User: The target is a heavy metal transporter from Candidatus Woesearchaeota, possibly a single domain of it: MKTINIQTTGMHCSSCEMLVSEALEDLPGVSKAAADHKTGKISVTFDEQQSSVEAIKDCIKEQGYEA

The starting antibody Fv, with its heavy chain (HC) and light chain (LC) each numbered sequentially: VH: QVQLQESGPGLVKPSETLSLTCTVSGGKMSGSFLLWGWIRQPPGKGLEWIGSINASGSTYYNPSLKSRVTISVDTSKNQFSLKMNSMTAADTAVYYCARFRLMLGPYSDKISSAKIEYWGQGTLVTVSS VL: QSALTQPPSVSGAPGQRVAISCTGSSALIGADSSVHWYQQLPRTAPKLLIYGNDRRLSGVPDRFSGSQSGTSASLVITGLQPEDEADYFCQSTDPSTLITVFGTGTKVTVL

Computed backbone of the complex, before any changes:
Amino acid sequence: MKTINIQTTGMHCSSCEMLVSEALEDLPGVSKAAADHKTGKISVTFDEQQSSVEAIKDCIKEQGYEA
Amino acid sequence: QVQLQESGPGLVKPSETLSLTCTVSGGKMSGSFLLWGWIRQPPGKGLEWIGSINASGSTYYNPSLKSRVTISVDTSKNQFSLKMNSMTAADTAVYYCARFRLMLGPYSDKISSAKIEYWGQGTLVTVSS
Amino acid sequence: QSALTQPPSVSGAPGQRVAISCTGSSALIGADSSVHWYQQLPRTAPKLLIYGNDRRLSGVPDRFSGSQSGTSASLVITGLQPEDEADYFCQSTDPSTLITVFGTGTKVTVL
């Protein structure tokens, strides 16, 4: 398990945090995601054998944010 | 990986009720930004949304079909279902179940759309006397 | 009933550019809503291609692009390939009712 922090832009509310965290936790190998719209940082804990930083960033972009 | 599979009869007699079940595997149904929906496609024609349900049981229906459609969910079984009364030949179609994800607008905390992330393979339902 | 209107068909030779329009009410296409595009290959379920007006799903070739202006959205395929022959549907959701509406569908033919 590895934890990374990804800097993003476009989140503006607590609902944005919930949406992106929920979508990230749907990814294979992701155990935890926590987003902070005030800083734009998203903390993701994942299994490197099942997921990747690239897949995580793609998921964040799919919710409408820049990563 | 999330997969959706429709099950139910492929043949329904006119005036009878269609009953379909969608089984969800590879994920859970309980997400706050998820809707579970039914879509149909008559042969050679376009897509028609029938309705959707969230994990807490709130439903949204196509107004043209609402009077004869009921969608229900059982999250403990990872299933949701479609019941459509008073079937006619015009209801012959491929029926898909689908997972929708709500999206927020770029400048608001309001829902802007729902995109369809996953589709079932579809099941042909023929209405024939 | 709200509708999203698409041309019934478009065609082009390999390598050419085709465009598919999707027009509707301001509730379905506008500043407060976004349009998604689906590709349906023969005898298969549709699949998401473009979401949020202009974003490609991972794995979708960059010859596919989407845009939105006013109450119209557009899917453009450049460098048309034989495997792009399919039906294409736009889709939106009325944000006030959560009613989902599909476009009328467009058959793309590769000559």
């Amino acid at each position: 398990m590895k934890t990374i922090n990804i800097q993003t832009t476009g989140m503006h509310c607590s609902s944005c945090e919930m949406l992106v965290s929920e979508a990230l936790e749907d990814l294979p190998g992701v155990s935890k995601a926590a987003a902070d719209h005030k800083t734009g940082k998203i903390s993701v804990t994942f299994d490197e054998q099942q997921s990747s930083v690239e897949a995580i960033k793609d998921c964040i972009k799919e919710q409408g944010y820049e990563a | 990986q999330v997969q959706l599979q429709e099950s139910g009869p492929g043949l329904v007699k006119p005036s009878e009720t269609l009953s379909l079940t969608c089984t969800v595997s590879g994920g859970k149904m309980s997400g706050s930004f998820l809707l579970w929906g039914w879509i149909r496609q008559p042969p050679g024609k376009g897509l028609e949304w029938i309705g959707s349900i969230n994990a807490s049981g709130s439903t949204y229906y196509n107004p043209s079909l609402k009077s004869r459609v009921t969608i229900s969910v059982d999250t403990s079984k990872n299933q949701f279902s479609l019941k459509m009364n008073s079937m006619t030949a015009a209801d012959t179609a491929v029926y898909y179940c689908a997972r929708f994800r709500l999206m927020l607008g770029p400048y608001s905390d309001k829902i802007s759309s729902a995109k369809i992330e996953y589709w079932g393979q579809g099941t042909l339902v023929t209405v024939s006397s | 009933q709200s509708a999203l209107t698409q041309p019934p068909s478009v065609s082009g030779a390999p390598g050419q550019r085709v465009a598919i329009s999707c027009t509707g009410s301001s509730a379905l296409i506008g500043a407060d809503s976004s349009v998604h595009w689906y590709q349906q290959l023969p005898r298969t379920a549709p699949k998401l291609l473009i979401y949020g007006n202009d974003r490609r799903l991972s794995g979708v070739p960059d010859r596919f692009s989407g845009s939105q202006s006013g109450t119209s959205a557009s899917l453009v395929i450049t460098g048309l390939q034989p495997e792009d022959e399919a039906d294409y549907f736009c889709q939106s959701t009325d944000p006030s009712t959560l009613i989902t509406v599909f476009g009328t569908g467009t058959k793309v033919t590769v000559l």

Reply: Every structure and binding outcome here is computed, and nothing is measured.

User: Determine whether HC p.Arg101Gly is predicted to retain, exceed or fall short of the starting design's binding.

Reply: It falls short, so the starting design remains the baseline. HC Arg101, in CDR-H3, forms salt bridges with target Glu22 and Asp26 and rests against Ala23. The mutant has no reliable pose, but glycine offers neither charge nor reach, so this acidic helix face probably loses an anchor.

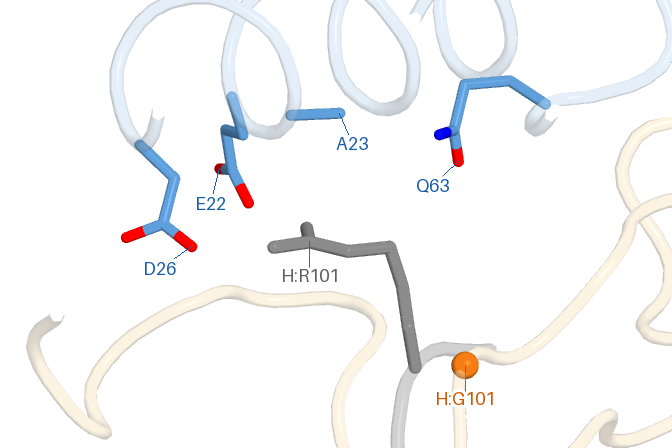
HC p.Arg101Gly beside target Glu22, Ala23 and Asp26, with the old side chain gray, the new one orange and the target's residues blue. Only one of the repeated predictions is pictured each time, with dashes for its possible hydrogen bonds; some don't hold up in repeat predictions, and the text doesn't count them.

User: Is predicted binding enhanced by HC p.Ser32Val + p.Phe33Leu?

Reply: No, diminished. These CDR-H1 positions keep their backbone hydrogen bonds to target Glu22, and leucine covers Met18, Leu19 and Glu22 as phenylalanine does. However, the pose shifts. HC Asp109 gains a backbone hydrogen bond to target Ser15, while HC Arg101 leaves Ala23 and HC Leu104 leaves Ser15 and Cys16. That looser packing may be the cost, though neither mutation is isolated.

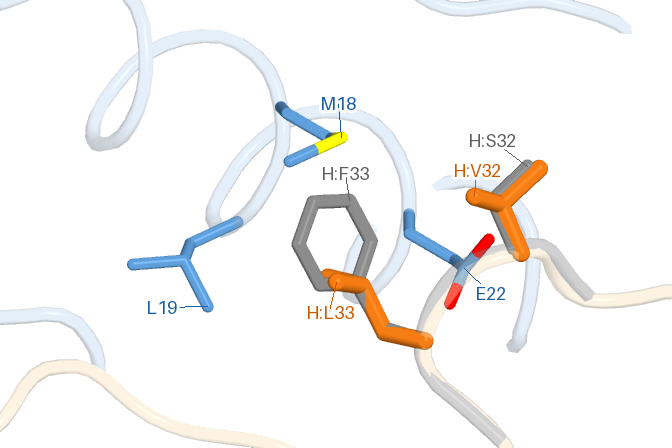
HC p.Ser32Val + p.Phe33Leu by target Met18, Leu19 and Glu22, with the old binder laid onto the new pose.

User: Would HC p.Arg101Gln + p.Ser108Ile be considered affinity-maturing?

Reply: No, predicted affinity erodes sharply, and the pose is too uncertain to read. In the baseline, the HC Ser108 backbone hydrogen-bonds to target His12, and Arg101 pairs with Glu22 and Asp26. Neutral glutamine cannot form salt bridges, which is a plausible cause, but the isoleucine may contribute too.

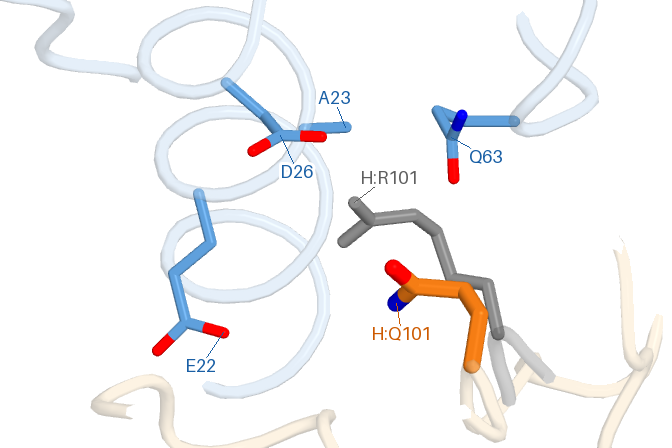
HC p.Arg101Gln near target Glu22, Ala23 and Asp26.

User: Does HC p.Ser32Arg + p.Lys115Arg push affinity up or down?

Reply: Up, by the prediction, and this mutant becomes the baseline. HC Arg32 keeps the backbone hydrogen bond to target Glu22 and adds packing on Met18. In CDR-H3, Arg115 preserves lysine's hydrogen bond to target Gln63 and also reaches the Glu62 backbone, as suits a broader group with more donors. The HC Pro106 backbone bonds to target His12 as well. Either arginine could be responsible.

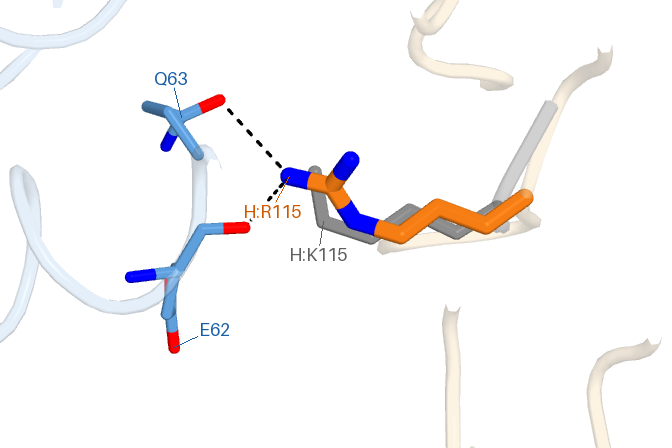
HC p.Lys115Arg beside target Glu62 and Gln63.

User: Does HC p.Asp109Glu retain, exceed or fall short of the baseline's binding?

Reply: It is predicted to fall short. HC Asp109 lies against Cys13 in a target loop. Glutamate keeps that contact and adds packing and a hydrogen bond with His12, so the contacts don't explain the decline. The longer side chain may simply fit less comfortably.

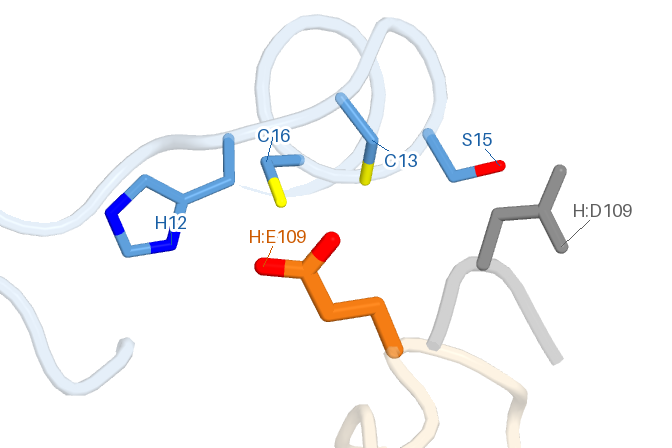
HC p.Asp109Glu near target His12 and Cys13.

User: Is binding enhanced by HC p.Leu34Gln + p.Glu117Lys?

Reply: No, modelled binding is diminished. HC Leu34 only grazes target Glu22, and glutamine grazes Glu22 and Asp26. HC Glu117 has no steady partner, whereas lysine forms a salt bridge with target Glu62. Meanwhile the backbones of HC Pro106 and Ser108 let go of target His12, which may outweigh the new charge pair.

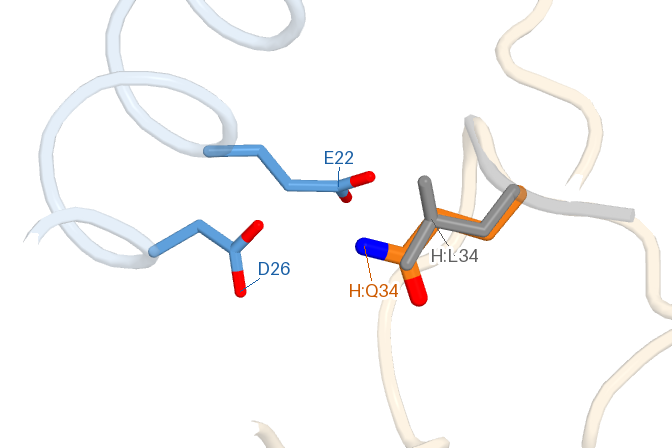
HC p.Leu34Gln near target Glu22 and Asp26.

User: Would HC p.Leu34Gln alone count as affinity-maturing?

Reply: No, predicted affinity stays about flat, and the baseline keeps leucine. Either side chain merely brushes the target's acidic helix face. This points to HC Lys117 as the likely liability in the previous mutant, despite its salt bridge.

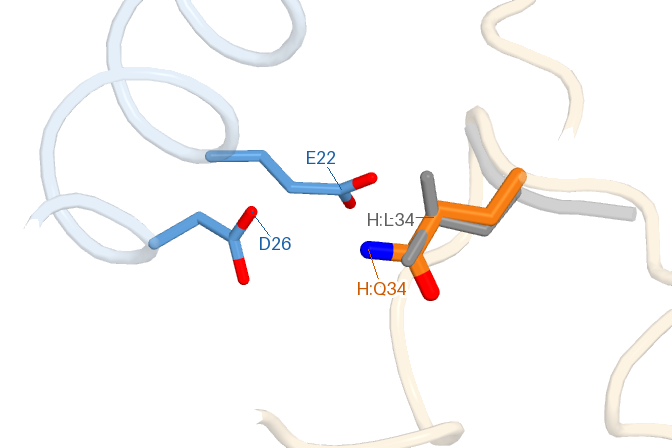
HC p.Leu34Gln on its own, near target Glu22 and Asp26.

User: Which way does LC p.Tyr51Thr push affinity?

Reply: Strongly up in the prediction, making this the new baseline. LC Tyr51, a framework residue, packs on target Glu62 and hydrogen-bonds to the backbone of Lys61 and Glu62. Threonine hardly reaches Glu62, and HC Arg115 also loses its bond to that residue's backbone. These losses don't account for the gain. Perhaps the bulky ring crowds the end of this target helix.

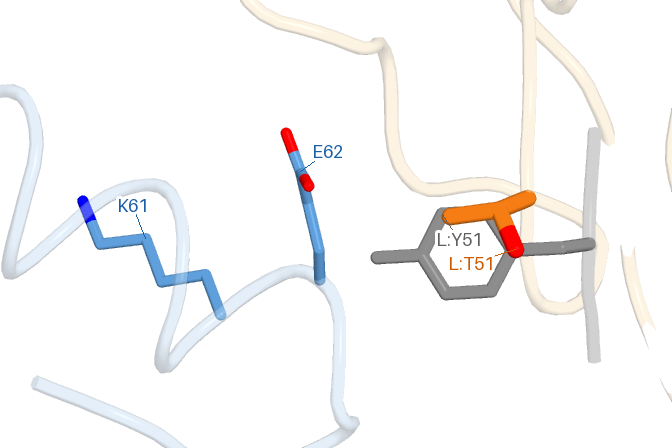
LC p.Tyr51Thr beside target Lys61 and Glu62.

User: Determine how HC p.Ser108Gly compares with the baseline.

Reply: Its predicted binding falls short. The backbone hydrogen bond from HC position 108 to target His12 gives way to glancing contact with Cys13, Ser15 and Cys16, and HC Asp109 comes off Cys13. Glycine has the same backbone groups, so its flexibility may be what unsettles this stretch of CDR-H3.

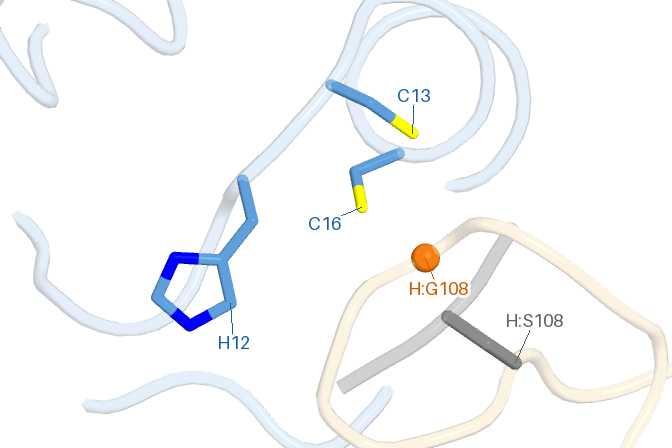
HC p.Ser108Gly near target His12, Cys13 and Cys16.

User: Does HC p.Gly31Leu + p.Leu34Gln enhance binding?

Reply: No, it is predicted to diminish it. HC Leu31 packs on target Glu22, which glycine only skims, but HC Arg32 loses its packing on Met18. Gln34 again stays marginal. Since it is neutral on the earlier baseline, the leucine is the likelier cause, perhaps because it sets a greasy group against an acid or stiffens CDR-H1.

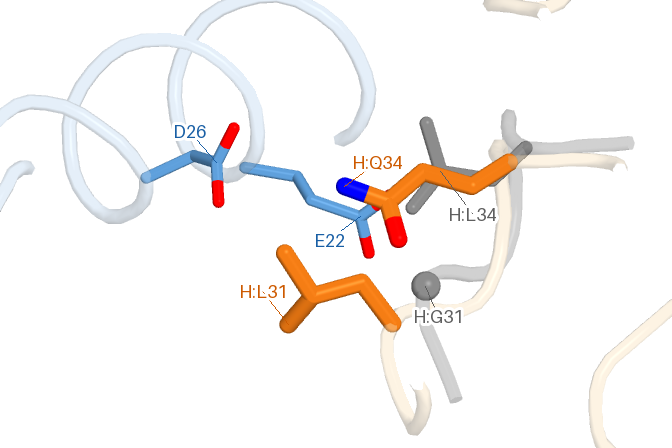
HC p.Gly31Leu + p.Leu34Gln near target Glu22 and Asp26.

User: Would HC p.Asp109Lys + LC p.Ser58Asn mature affinity?

Reply: No, computed affinity erodes severely. HC Lys109 still touches target Cys13, but the HC Pro106 and Ser108 backbones release His12. In CDR-L2, asparagine replaces serine's hydrogen bond to target Asp58 with simple packing, and LC Arg55 trades a bond to the Gly64 backbone for contact with Glu62. Both chains lose polar contacts, so the blame cannot be assigned.

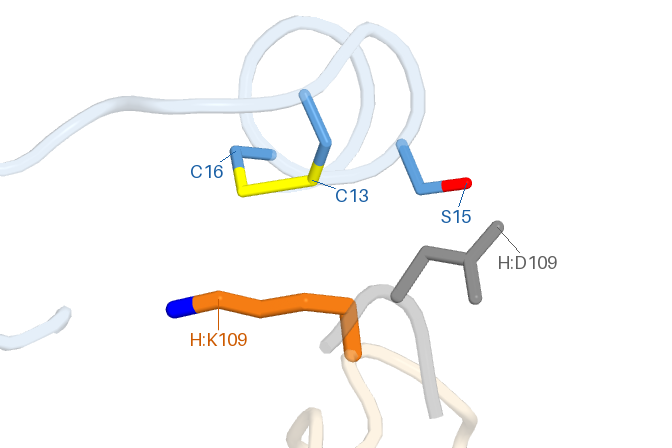
HC p.Asp109Lys near target Cys13, Ser15 and Cys16.

User: I'd welcome your opinion on whether HC p.Leu102Pro + LC p.Arg55Tyr moves affinity up or down.

Reply: Up, as modelled, and both mutations enter the baseline. LC Arg55 hydrogen-bonds to the target backbone at Lys61, Gly64 and Tyr65 and pairs with Glu66. Tyrosine instead lies against Lys61 and Glu62, whose carbon stems can support a ring. HC Leu102 only brushes target Leu19, while Pro102 makes a backbone hydrogen bond to Gln63.

Elsewhere, HC Met103 packs on target Gln63, the HC Leu34 backbone bonds to Glu22, and HC Arg101 leans onto Asp26 while giving up its Glu22 salt bridge. HC Arg99 parts from target Asp26 and HC Arg32 from Met18. This mutant alone cannot show which mutation helps.

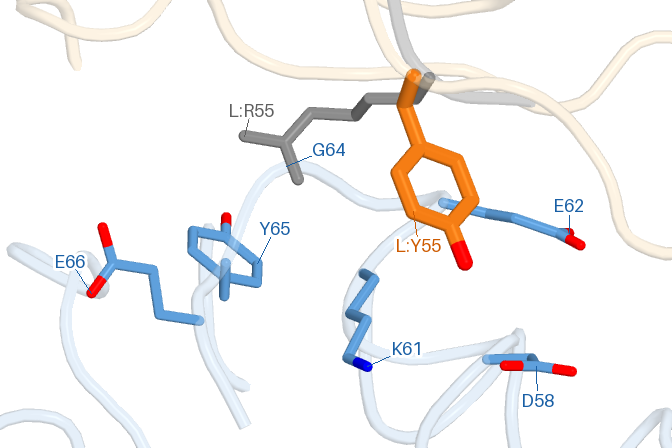
LC p.Arg55Tyr near target Lys61, Glu62, Gly64, Tyr65 and Glu66.

User: Does HC p.Gly105Tyr retain, exceed or fall short of the baseline's binding?

Reply: It falls short in the prediction. HC Gly105 skims target His12, and tyrosine finds no steady partner. HC Tyr107 gains a backbone bond with target Gly10, and HC Arg32 and Arg99 recover Met18 and Asp26. However, HC Leu34 loses its bond to Glu22, Pro102 its bond to Gln63, and Arg101 its packing on Asp26. The loop may need glycine's small size or unusual backbone angles here.

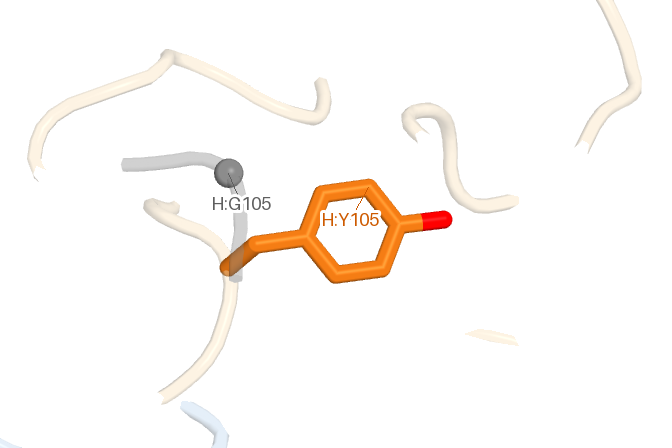
HC p.Gly105Tyr, with no target residue close enough to be drawn.

User: Is binding enhanced by HC p.Asp109Tyr?

Reply: No, it is expected to weaken. HC Asp109 here packs on target Cys13 and bonds through its backbone to Ser15. Tyrosine keeps only the Cys13 contact. HC Ile111 gains packing on target Leu19, but HC Pro102 releases Gln63. Together with the glutamate and lysine mutants, this suggests that the site prefers a short side chain.

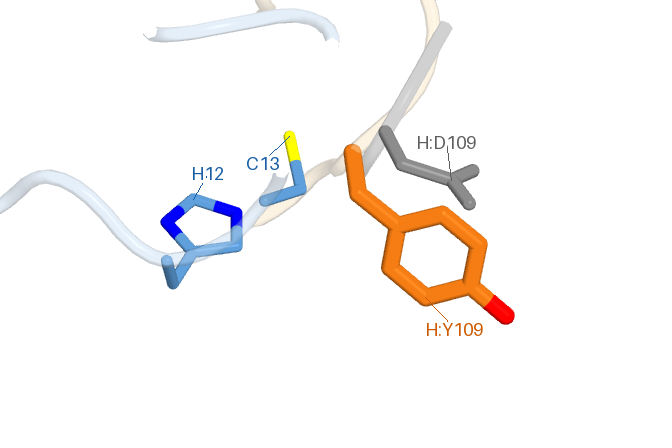
HC p.Asp109Tyr beside target His12 and Cys13.

User: Would HC p.Ser108Gln be an affinity-maturing change?

Reply: No, predicted affinity is roughly flat, so serine stays. Glutamine makes the same backbone hydrogen bond to target His12. Compared with the glycine result, this suggests that holding the backbone in place matters more than the length of the polar side chain.

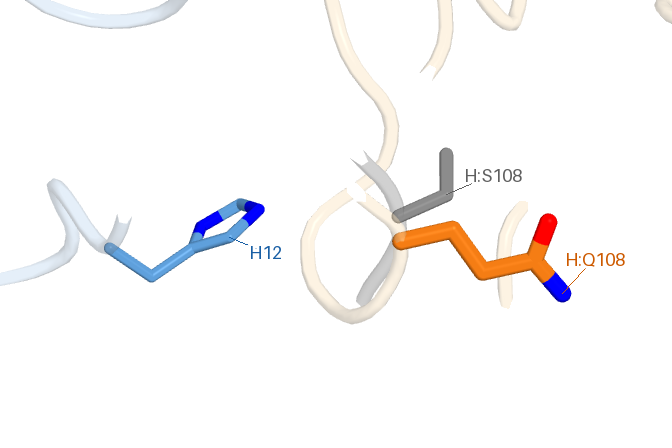
HC p.Ser108Gln next to target His12.

User: Does HC p.Arg32Pro + p.Arg101Gly send affinity up or down?

Reply: Far down, by the prediction, with no dependable pose. In the baseline, the HC Arg32 backbone bonds to target Glu22, while Arg101 packs on Ala23 and Asp26 and forms a salt bridge with the latter. Glycine at 101 already hurts the starting design. Proline lacks a backbone NH and may add to the damage, but its share is unknown.

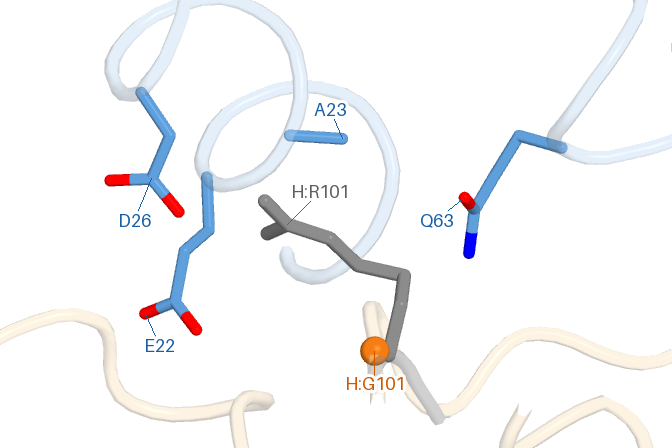
HC p.Arg101Gly near target Glu22, Ala23 and Asp26, with the mutant laid onto the earlier design's pose.

User: Determine where HC p.Arg32Tyr + LC p.Tyr55Arg stands against the baseline.

Reply: It is predicted to fall short. HC Tyr32 keeps the backbone bond to target Glu22. LC Arg55 abandons tyrosine's packing on Lys61 and Glu62 for Gly64, the Tyr65 backbone and a salt bridge with Glu66. HC Leu34 and Pro102 lose their backbone bonds, and Arg101 its packing on target Asp26. HC Arg99 regains that aspartate, but the like-charged HC Glu117 also approaches it. The result fits a preference for LC Tyr55, though the HC mutation clouds the comparison.

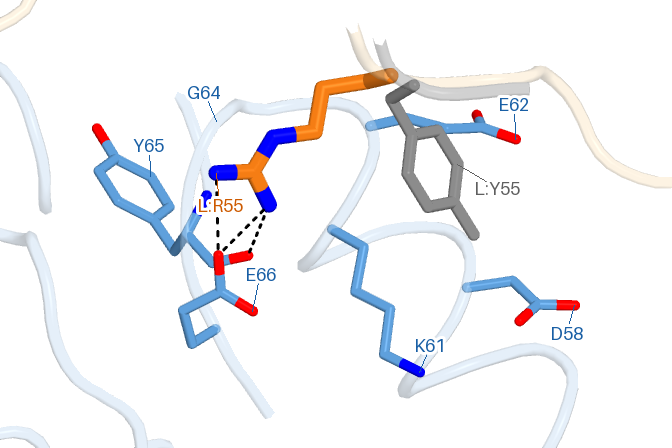
LC p.Tyr55Arg near target Lys61, Glu62, Gly64, Tyr65 and Glu66.

User: Is binding enhanced by HC p.Pro102Leu?

Reply: No, predicted binding is essentially unaltered, and proline stays. Leucine gives up the backbone bond to target Gln63 and just brushes Leu19. HC Arg99 and Arg101 recover salt bridges with target Asp26 and Glu22, respectively. Against that, HC Leu34 and Arg115 lose hydrogen bonds, Arg101 packs less, and Glu117 nears target Asp26. Since proline appears dispensable, LC Tyr55 probably drives the gain from their joint introduction.

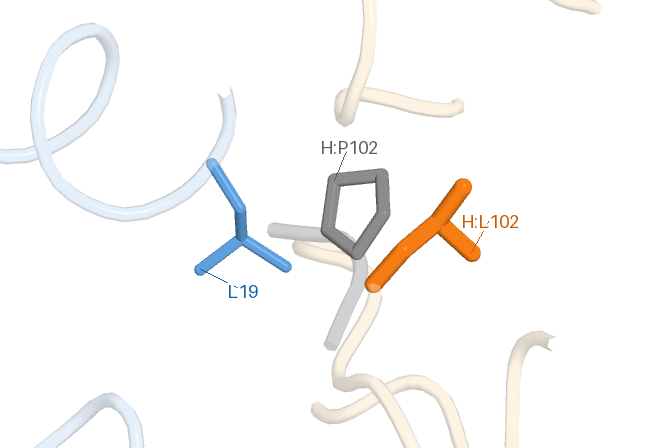
HC p.Pro102Leu near target Leu19.

User: Which design is best overall, and what does this target want?

Reply: The best carries HC p.Ser32Arg + p.Leu102Pro + p.Lys115Arg and LC p.Tyr51Thr + p.Arg55Tyr. It is predicted to bind far better than the start, with a confidently modelled interface.

Its sequence is: VH: QVQLQESGPGLVKPSETLSLTCTVSGGKMSGRFLLWGWIRQPPGKGLEWIGSINASGSTYYNPSLKSRVTISVDTSKNQFSLKMNSMTAADTAVYYCARFRPMLGPYSDKISSARIEYWGQGTLVTVSS VL: QSALTQPPSVSGAPGQRVAISCTGSSALIGADSSVHWYQQLPRTAPKLLITGNDYRLSGVPDRFSGSQSGTSASLVITGLQPEDEADYFCQSTDPSTLITVFGTGTKVTVL

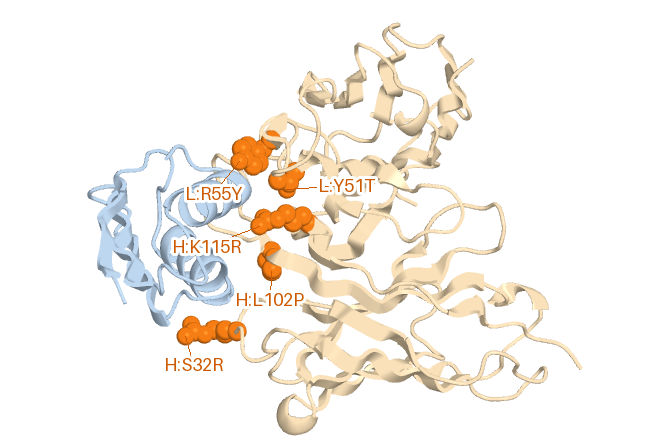
The whole final complex, with the target pale blue, the binder pale orange and side chains that differ from the start as orange spheres.

The predictions favor a long, positive side chain at HC 101, facing target Asp26. Beside it, the backbone of HC 32 to 34 holds target Glu22, while hydrophobic HC Phe33 and Leu104 cover the patch around Leu19.

Around target Lys61, Glu62 and Gln63, they favor a small threonine at LC 51, which gives the largest gain, and an aromatic tyrosine at LC 55. HC Arg115 supplies hydrogen bonds and a salt bridge with Glu62, though its benefit is not separated from that of HC Arg32. At the target's His12 and Cys13 loop, they favor glycine at HC 105, serine or glutamine at HC 108, and the short aspartate at HC 109. HC 34 and 102 tolerate the alternatives tried.

The predictions argue against removing HC Arg101, enlarging HC 105 or 109, placing glycine at HC 108 and, less certainly, introducing HC Leu31 or Lys117. An added salt bridge or hydrogen bond is no guarantee of better predicted binding, particularly when it comes at the cost of the hold on target His12.